A protein surface that places acids and bases side by side is an awkward thing to bind. Each charge gives up some water when it is covered, and a side chain that complements one may repel its neighbour. Such a patch of helices and loops is the site here, on paired amphipathic helix protein SIN3 4-like from the IRL clade.

The target sequence, possibly a single domain, is: MSGSSSANNVISTDDTLVYLDEIKDAFKDEVEKFNDFIEIMRDFKERRIDVEDVASRVKELFKEHEELLMKFNNYLPDEYKISPQ

The starting binder is an antibody Fv: VH: EVQLQESGPSLVKPSQTLSLTCSVTGDSISSDMWSWIRKFPGNKLEYMGYIKYDGSTYYHPSLKSRISITRDTSKNQHYLQLSSVTTEDTATYYCANGGLDYWGEGTLVTVSA VL: DIVLTQSPATLSVTPGDSVSLSCRASQSVYFFFHWYQQKSHESPRLLIKYADDLESGIPSRFSGSGSGTDFTLSINSVETEDFGMYFCQQSYKRPYTFGGGTKLEIK

Predicted complex (target, then binder):
Amino acid sequence: MSGSSSANNVISTDDTLVYLDEIKDAFKDEVEKFNDFIEIMRDFKERRIDVEDVASRVKELFKEHEELLMKFNNYLPDEYKISPQ
Amino acid sequence: EVQLQESGPSLVKPSQTLSLTCSVTGDSISSDMWSWIRKFPGNKLEYMGYIKYDGSTYYHPSLKSRISITRDTSKNQHYLQLSSVTTEDTATYYCANGGLDYWGEGTLVTVSA
Amino acid sequence: DIVLTQSPATLSVTPGDSVSLSCRASQSVYFFFHWYQQKSHESPRLLIKYADDLESGIPSRFSGSGSGTDFTLSINSVETEDFGMYFCQQSYKRPYTFGGGTKLEIK
Repeated sequence: MSGSSSANNVISTDDTLVYLDEIKDAFKDEVEKFNDFIEIMRDFKERRIDVEDVASRVKELFKEHEELLMKFNNYLPDEYKISPQ
Repeated sequence: EVQLQESGPSLVKPSQTLSLTCSVTGDSISSDMWSWIRKFPGNKLEYMGYIKYDGSTYYHPSLKSRISITRDTSKNQHYLQLSSVTTEDTATYYCANGGLDYWGEGTLVTVSA
Repeated sequence: DIVLTQSPATLSVTPGDSVSLSCRASQSVYFFFHWYQQKSHESPRLLIKYADDLESGIPSRFSGSGSGTDFTLSINSVETEDFGMYFCQQSYKRPYTFGGGTKLEIK
């Protein structure tokens, strides 16, 4: 995912996998929302959408999961950090 | 297979508007973002801007006053207009998708009096 | 704007040599970094996306590495069809920018 840094706070592959599991668990009764998240990430990786689209769609998708939303910010450049509703 | 083809005039006079068409086959233009890139003499590449799936656009700040990227989904085409051209706009113009994994063949546009 | 500086400007090699091309960014672009090849009279061709992800259809002798500000394109055992221009590109912050290119030419 985006957000790897050469500074002291490198996000590891293991950290990303844990976060994905948290998202999956949060949406365990709403599997379509987890699929929506995966599709947002795929569209961004394929450059079919831009970072503004990602921020907007993730904010809406995680509107009832503020902790997950704040963790998503770890993967965004500072100028694109998402504020809670 | 996605294919892109640029078309338009190869010679444009200073102060005129450069107008190019990108025709896309093999996929709907509504499924991607679509970019214009130009290559100047001397091998300098410039990312000019893009149009998104919903018709919204992004333009390079140095071009924002002169550039327009539009589309016609029924013709599966997108378009570049660059107004008030000078000889410094002479370049090979390419259209591409958002990921820049599909490029048109490029078209050389010369701006000359 | 994020400036990408490619070095060397020209690299002269004999087929069979292994080479590395460097690109440095003026600020971190993390892994939002891509490599393109452009042969004479052709359109650019995506080689490596996201620093190290080899594009489908590109020979395995090409590889990419690096993150942040320092990126390398490696070609193991250069073949005659590999000669041409190589450009790096960042997609982290708009306006997206390209490097000035490295010309790979036959010695």

Residues are numbered sequentially along each chain, not by an antibody scheme. All structures and shifts in binding described here are computed predictions, not laboratory observations.

The first candidate makes the change heavy-chain p.Tyr53Asn in CDR-H2. The tyrosine rests against target Ile49 and Asp53 and hydrogen-bonds to target Asp53 and Arg57. Predicted affinity is about unchanged, and the starting design stays. Asparagine only grazes target Arg48, and a salt bridge between light-chain Asp53 and target Lys45 also disappears. The contacts do not explain why these losses cost so little.

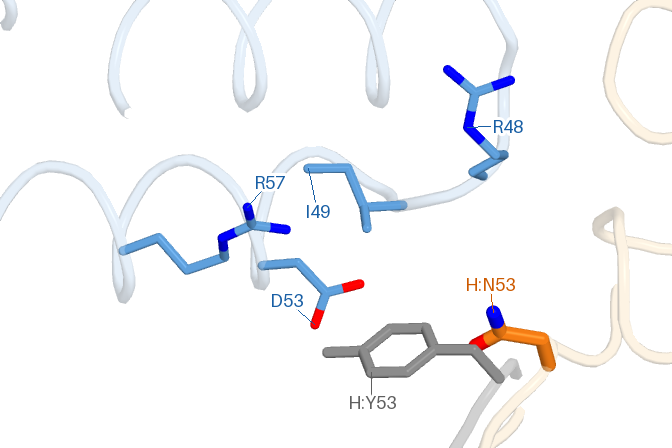
Heavy-chain p.Tyr53Asn, with the old side chain gray, the new one orange, and target Arg48, Ile49, Asp53 and Arg57 blue. Each close-up shows one of several predicted models, with close polar atoms joined by dashes; only those that persist from model to model count as bonds in the text.

Next comes heavy-chain p.Gly98Val + light-chain p.Tyr92Phe. The CDR-H3 glycine hydrogen-bonds through its backbone to target Arg47, while the CDR-L3 tyrosine lies against target Pro77. The modelled interface deteriorates, and the antibody cannot be placed reliably. Valine may crowd a spot suited to glycine, though the missing tyrosine hydroxyl could also matter.

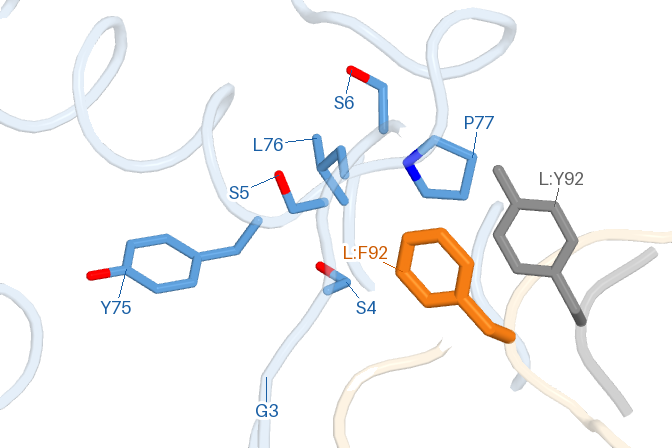
Light-chain p.Tyr92Phe, with target residues including Tyr75, Leu76 and Pro77.

Light-chain p.Asp53Glu lengthens the CDR-L2 acid that pairs with target Lys45. Predicted affinity rises, making this the best design so far. Glutamate forms the same salt bridge, and its extra methylene probably lets the charges meet more comfortably.

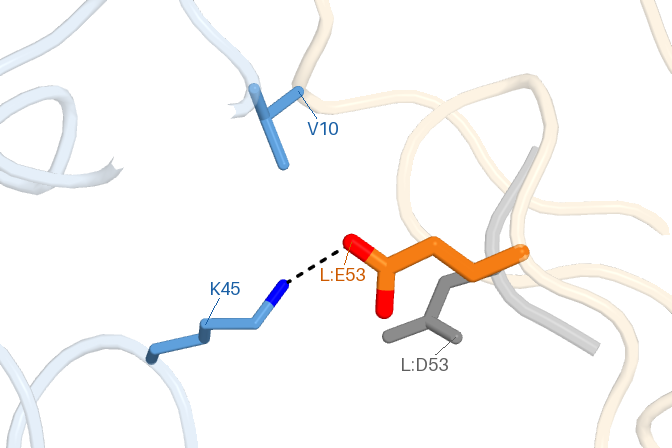
Light-chain p.Asp53Glu, with target Val10 and Lys45.

With that glutamate in place, heavy-chain p.Gly99Asp + p.Leu100Tyr alters two CDR-H3 residues that only brush target Arg47. Predicted affinity decreases. The tyrosine lies along that arginine and hydrogen-bonds to it, while the aspartate skims target Glu46 and Arg47. An acid with no salt bridge, or the bulk of the ring, may cost more than the new bond returns.

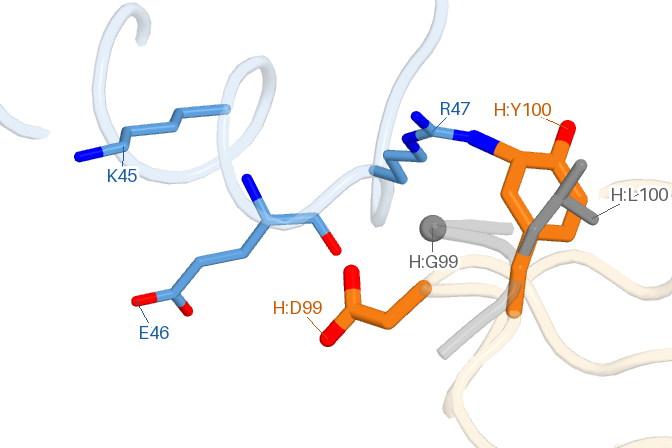
Heavy-chain p.Gly99Asp + p.Leu100Tyr, with target Lys45, Glu46 and Arg47.

Heavy-chain p.Tyr53Trp + light-chain p.Lys93Arg replaces the tyrosine touching target Ile49, Asp53 and Arg57, along with a CDR-L3 lysine that now scarcely reaches target Glu79. Predicted affinity holds roughly steady, and neither change is kept. Tryptophan hydrogen-bonds to target Asp53 and leans on Arg57, and the new arginine forms a salt bridge with Glu79. The gains and losses may simply balance.

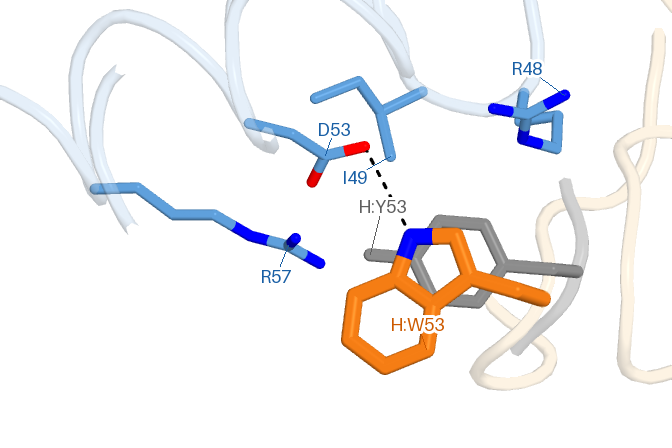
Heavy-chain p.Tyr53Trp, with target Arg48, Ile49, Asp53 and Arg57.

In heavy-chain p.Met33Phe + p.Tyr53Asp, the same tyrosine changes together with the CDR-H1 methionine that covers target Arg48, Ile49 and Asp50. Predicted affinity falls. Phenylalanine keeps those contacts and adds target Arg47, but aspartate finds no stable partner. Since neutral asparagine is tolerated in its place, repulsion from target Asp53 is plausible, although the rigid phenylalanine may share the blame.

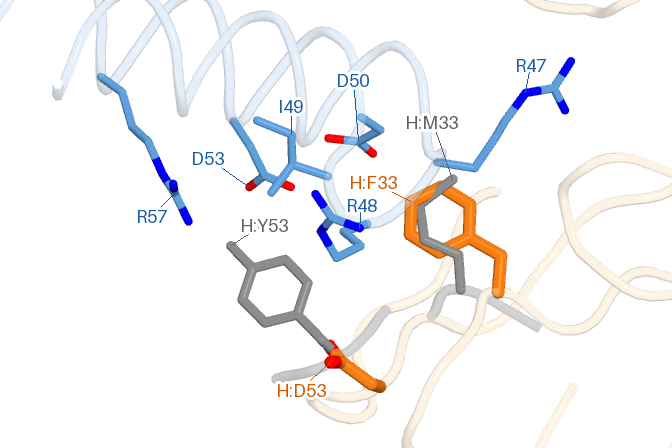
Heavy-chain p.Met33Phe + p.Tyr53Asp, with target Arg47 to Asp50, Asp53 and Arg57.

Heavy-chain p.Met33Glu + light-chain p.Tyr30Ile exchanges that methionine over target Arg48 to Asp50, plus a CDR-L1 tyrosine that currently has no lasting contact. The modelled interface deteriorates sharply. Isoleucine reaches target Tyr75, and the glutamate makes hydrogen bonds involving the target backbone at Arg47 and Asp50, but its charge sits close to that of Asp50. The antibody shifts, and heavy-chain Tyr53 loses its hold on target Asp53. Repulsion between the acids is the likeliest cause.

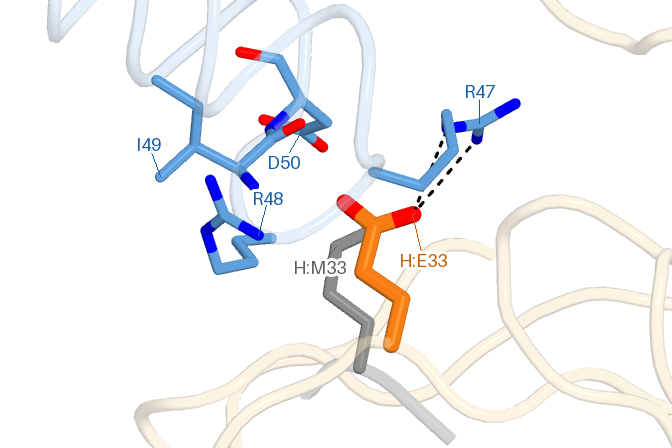
Heavy-chain p.Met33Glu, with target Arg47, Arg48, Ile49 and Asp50.

Two tyrosines change in heavy-chain p.Tyr50His + light-chain p.Tyr30Ala. The first, in CDR-H2, presses against target Asp50 and hydrogen-bonds to it; the second has no regular partner. Predicted affinity falls steeply, and no dependable binding arrangement emerges. The shorter histidine may fail to reach the aspartate, but this pair does not isolate its effect.

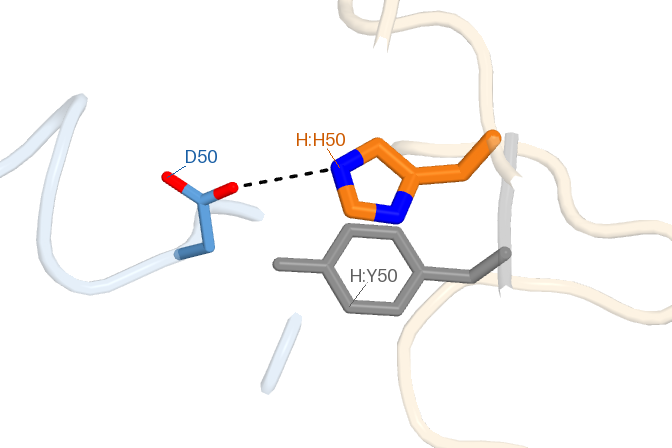
Heavy-chain p.Tyr50His, with target Asp50.

Light-chain p.Tyr30Leu + p.Phe32Ala removes two CDR-L1 rings, the unengaged tyrosine and a phenylalanine resting on target Phe44. The modelled interface improves, and both changes are carried forward. Leucine meets target Asn8, alanine makes no persistent contact, and light-chain Lys93 settles against target Glu79. A less bulky loop may seat better, though neither change can be credited alone.

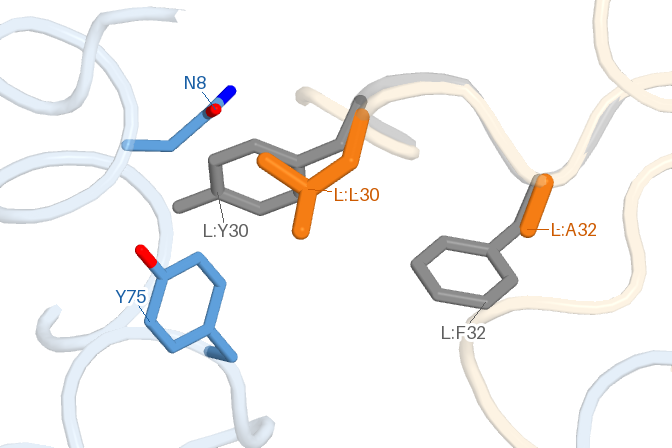
Light-chain p.Tyr30Leu + p.Phe32Ala, with target Asn8 and Tyr75 and the old binder overlaid on the new pose.

Light-chain p.Arg94Tyr replaces a CDR-L3 arginine that forms salt bridges with target Asp50 and Glu52 and a hydrogen bond with Tyr80. Predicted affinity decreases. The new ring lies against target Val51 and Tyr80, which apparently cannot make up for a positive charge serving two acids.

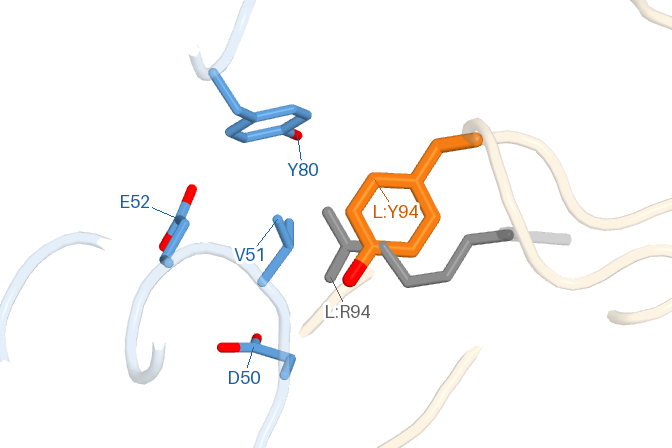
Light-chain p.Arg94Tyr, with target Asp50, Val51, Glu52 and Tyr80.

Heavy-chain p.Tyr50Glu changes only the tyrosine that hydrogen-bonds to target Asp50. The result is a large fall in predicted affinity, with no trustworthy placement of the antibody. Glutamate would confront one acid with another. Together with the histidine candidate, this suggests that the position needs tyrosine's reach and its hydrogen-donating hydroxyl.

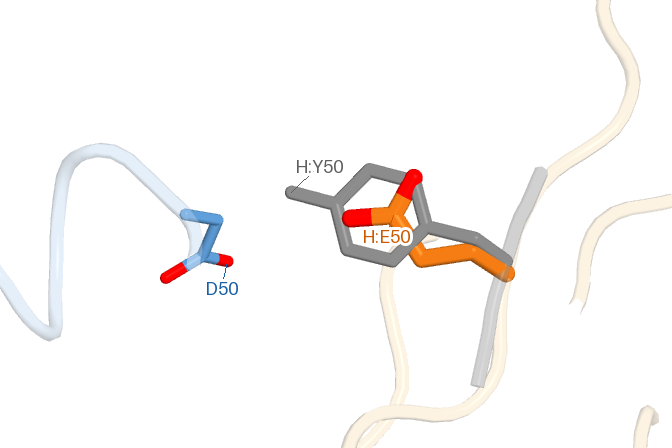
Heavy-chain p.Tyr50Glu, overlaid on the earlier design's pose, with target Asp50.

Heavy-chain p.Leu100Ala trims the leucine at the fringe of target Arg47. Predicted affinity stays about level, so the best design so far stands. Alanine has no consistent contact, suggesting that the leucine's glancing touch contributes little.

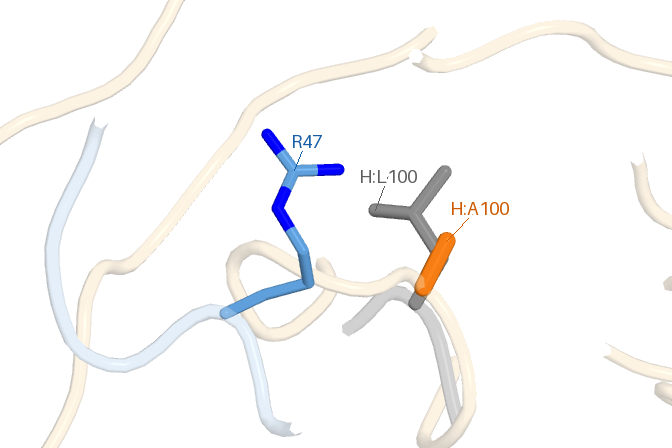
Heavy-chain p.Leu100Ala, with target Arg47.

Light-chain p.Ser28Ala + p.Glu53Arg alters a CDR-L1 serine that grazes target Asn8 and the glutamate paired with target Lys45. Here the modelled interface deteriorates. Alanine brushes target Ala7, and arginine finds no partner. Trading a salt bridge for a positive charge near the lysine is the probable reason.

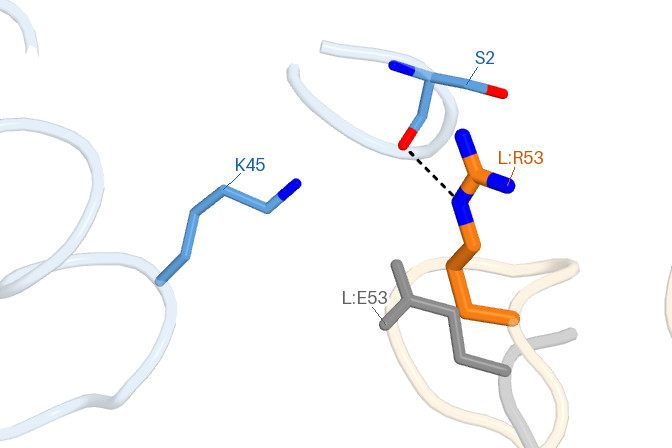
Light-chain p.Glu53Arg, with target Ser2 and Lys45.

Light-chain p.Phe33Leu + p.Ala51Ile involves residues in CDR-L1 and CDR-L2 that have no sustained contact with the target. Predicted affinity increases, and both changes join the best design so far. Neither new residue engages the target, so contacts do not explain the gain. Altered packing beneath the loops is one possibility.

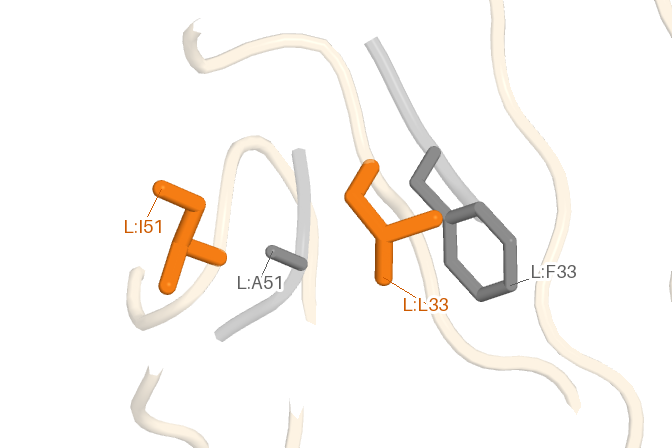
Light-chain p.Phe33Leu + p.Ala51Ile, with no target residue near enough to draw.

Heavy-chain p.Asp32Val + light-chain p.Leu30Phe swaps a CDR-H1 aspartate that skims target Arg47 and Arg48, and the leucine, which now nestles against target Ile11 and Tyr75. Predicted affinity falls. Valine makes no stable contact, and phenylalanine only brushes target Asn9. The ring may fit less well than leucine, and removing an acid near two arginines may also hurt.

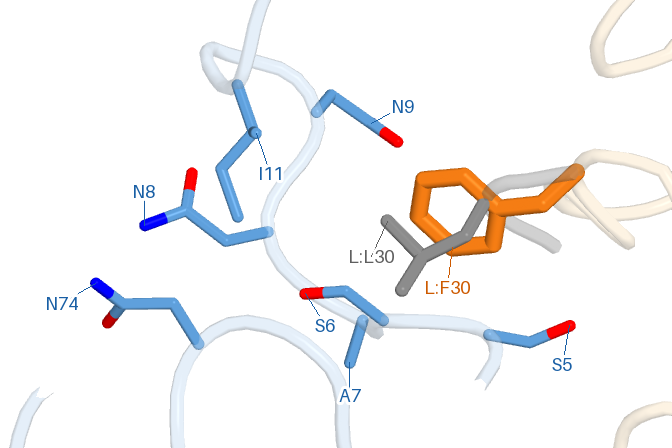
Light-chain p.Leu30Phe, with target residues including Asn8, Asn9, Ile11 and Asn74.

In light-chain p.Ser28Met + p.Lys93Phe, the outgoing serine has no steady partner, while the lysine lies on target Pro77 and pairs with Glu79. The modelled interface deteriorates. Methionine gains contact with target Asn8 and Asn9, and phenylalanine still covers Pro77, but the lost salt bridge probably outweighs the added packing.

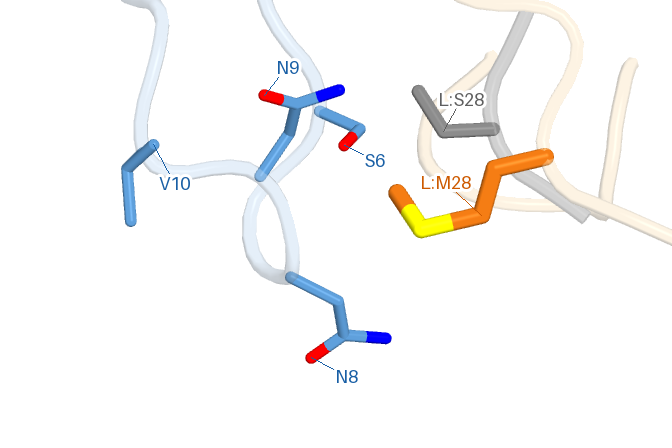
Light-chain p.Ser28Met, with target Ser6, Asn8, Asn9 and Val10.

The best design overall carries light-chain p.Tyr30Leu + p.Phe32Ala + p.Phe33Leu + p.Ala51Ile + p.Asp53Glu, with the heavy chain unchanged. Its predicted affinity is far above that of the start, and its interface is modelled with moderate confidence.

Its sequence is: VH: EVQLQESGPSLVKPSQTLSLTCSVTGDSISSDMWSWIRKFPGNKLEYMGYIKYDGSTYYHPSLKSRISITRDTSKNQHYLQLSSVTTEDTATYYCANGGLDYWGEGTLVTVSA VL: DIVLTQSPATLSVTPGDSVSLSCRASQSVLFALHWYQQKSHESPRLLIKYIDELESGIPSRFSGSGSGTDFTLSINSVETEDFGMYFCQQSYKRPYTFGGGTKLEIK

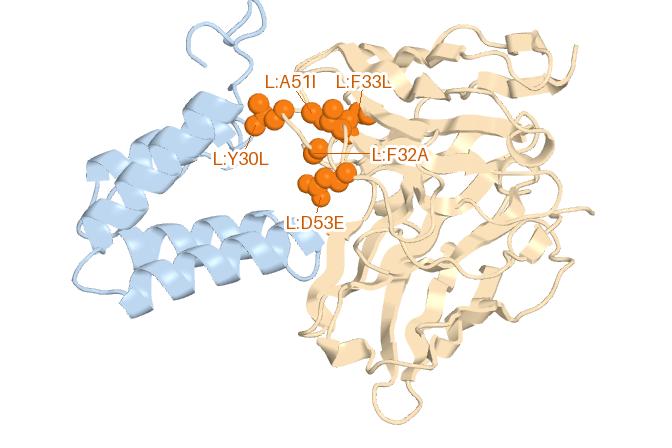
The whole final complex, with the target pale blue, the binder pale orange, and side chains that differ from the start as orange spheres.

The predictions favor a binder that surrounds the target's acids with hydrogen-bond donors and positive charges. Target Asp50 is central, met by heavy-chain Tyr50 and Lys52 and light-chain Arg94, with uncharged, flexible heavy-chain Met33 alongside. Further out, they favor glutamate at light-chain position 53 for target Lys45 and a base at light-chain position 93 for target Glu79. Heavy-chain Gly98 offers its backbone to target Arg47, and light-chain Tyr92 covers target Pro77. A slimmer CDR-L1, with light-chain Leu30 against target Ile11 and Tyr75, also fares well, though that evidence comes from paired changes.

Heavy-chain position 53 tolerates the neutral replacements tried, and heavy-chain position 100 tolerates alanine. The predictions disfavor acids near target Asp50 or Asp53, added bulk in CDR-H3, and aromatic packing gained at the price of a salt bridge.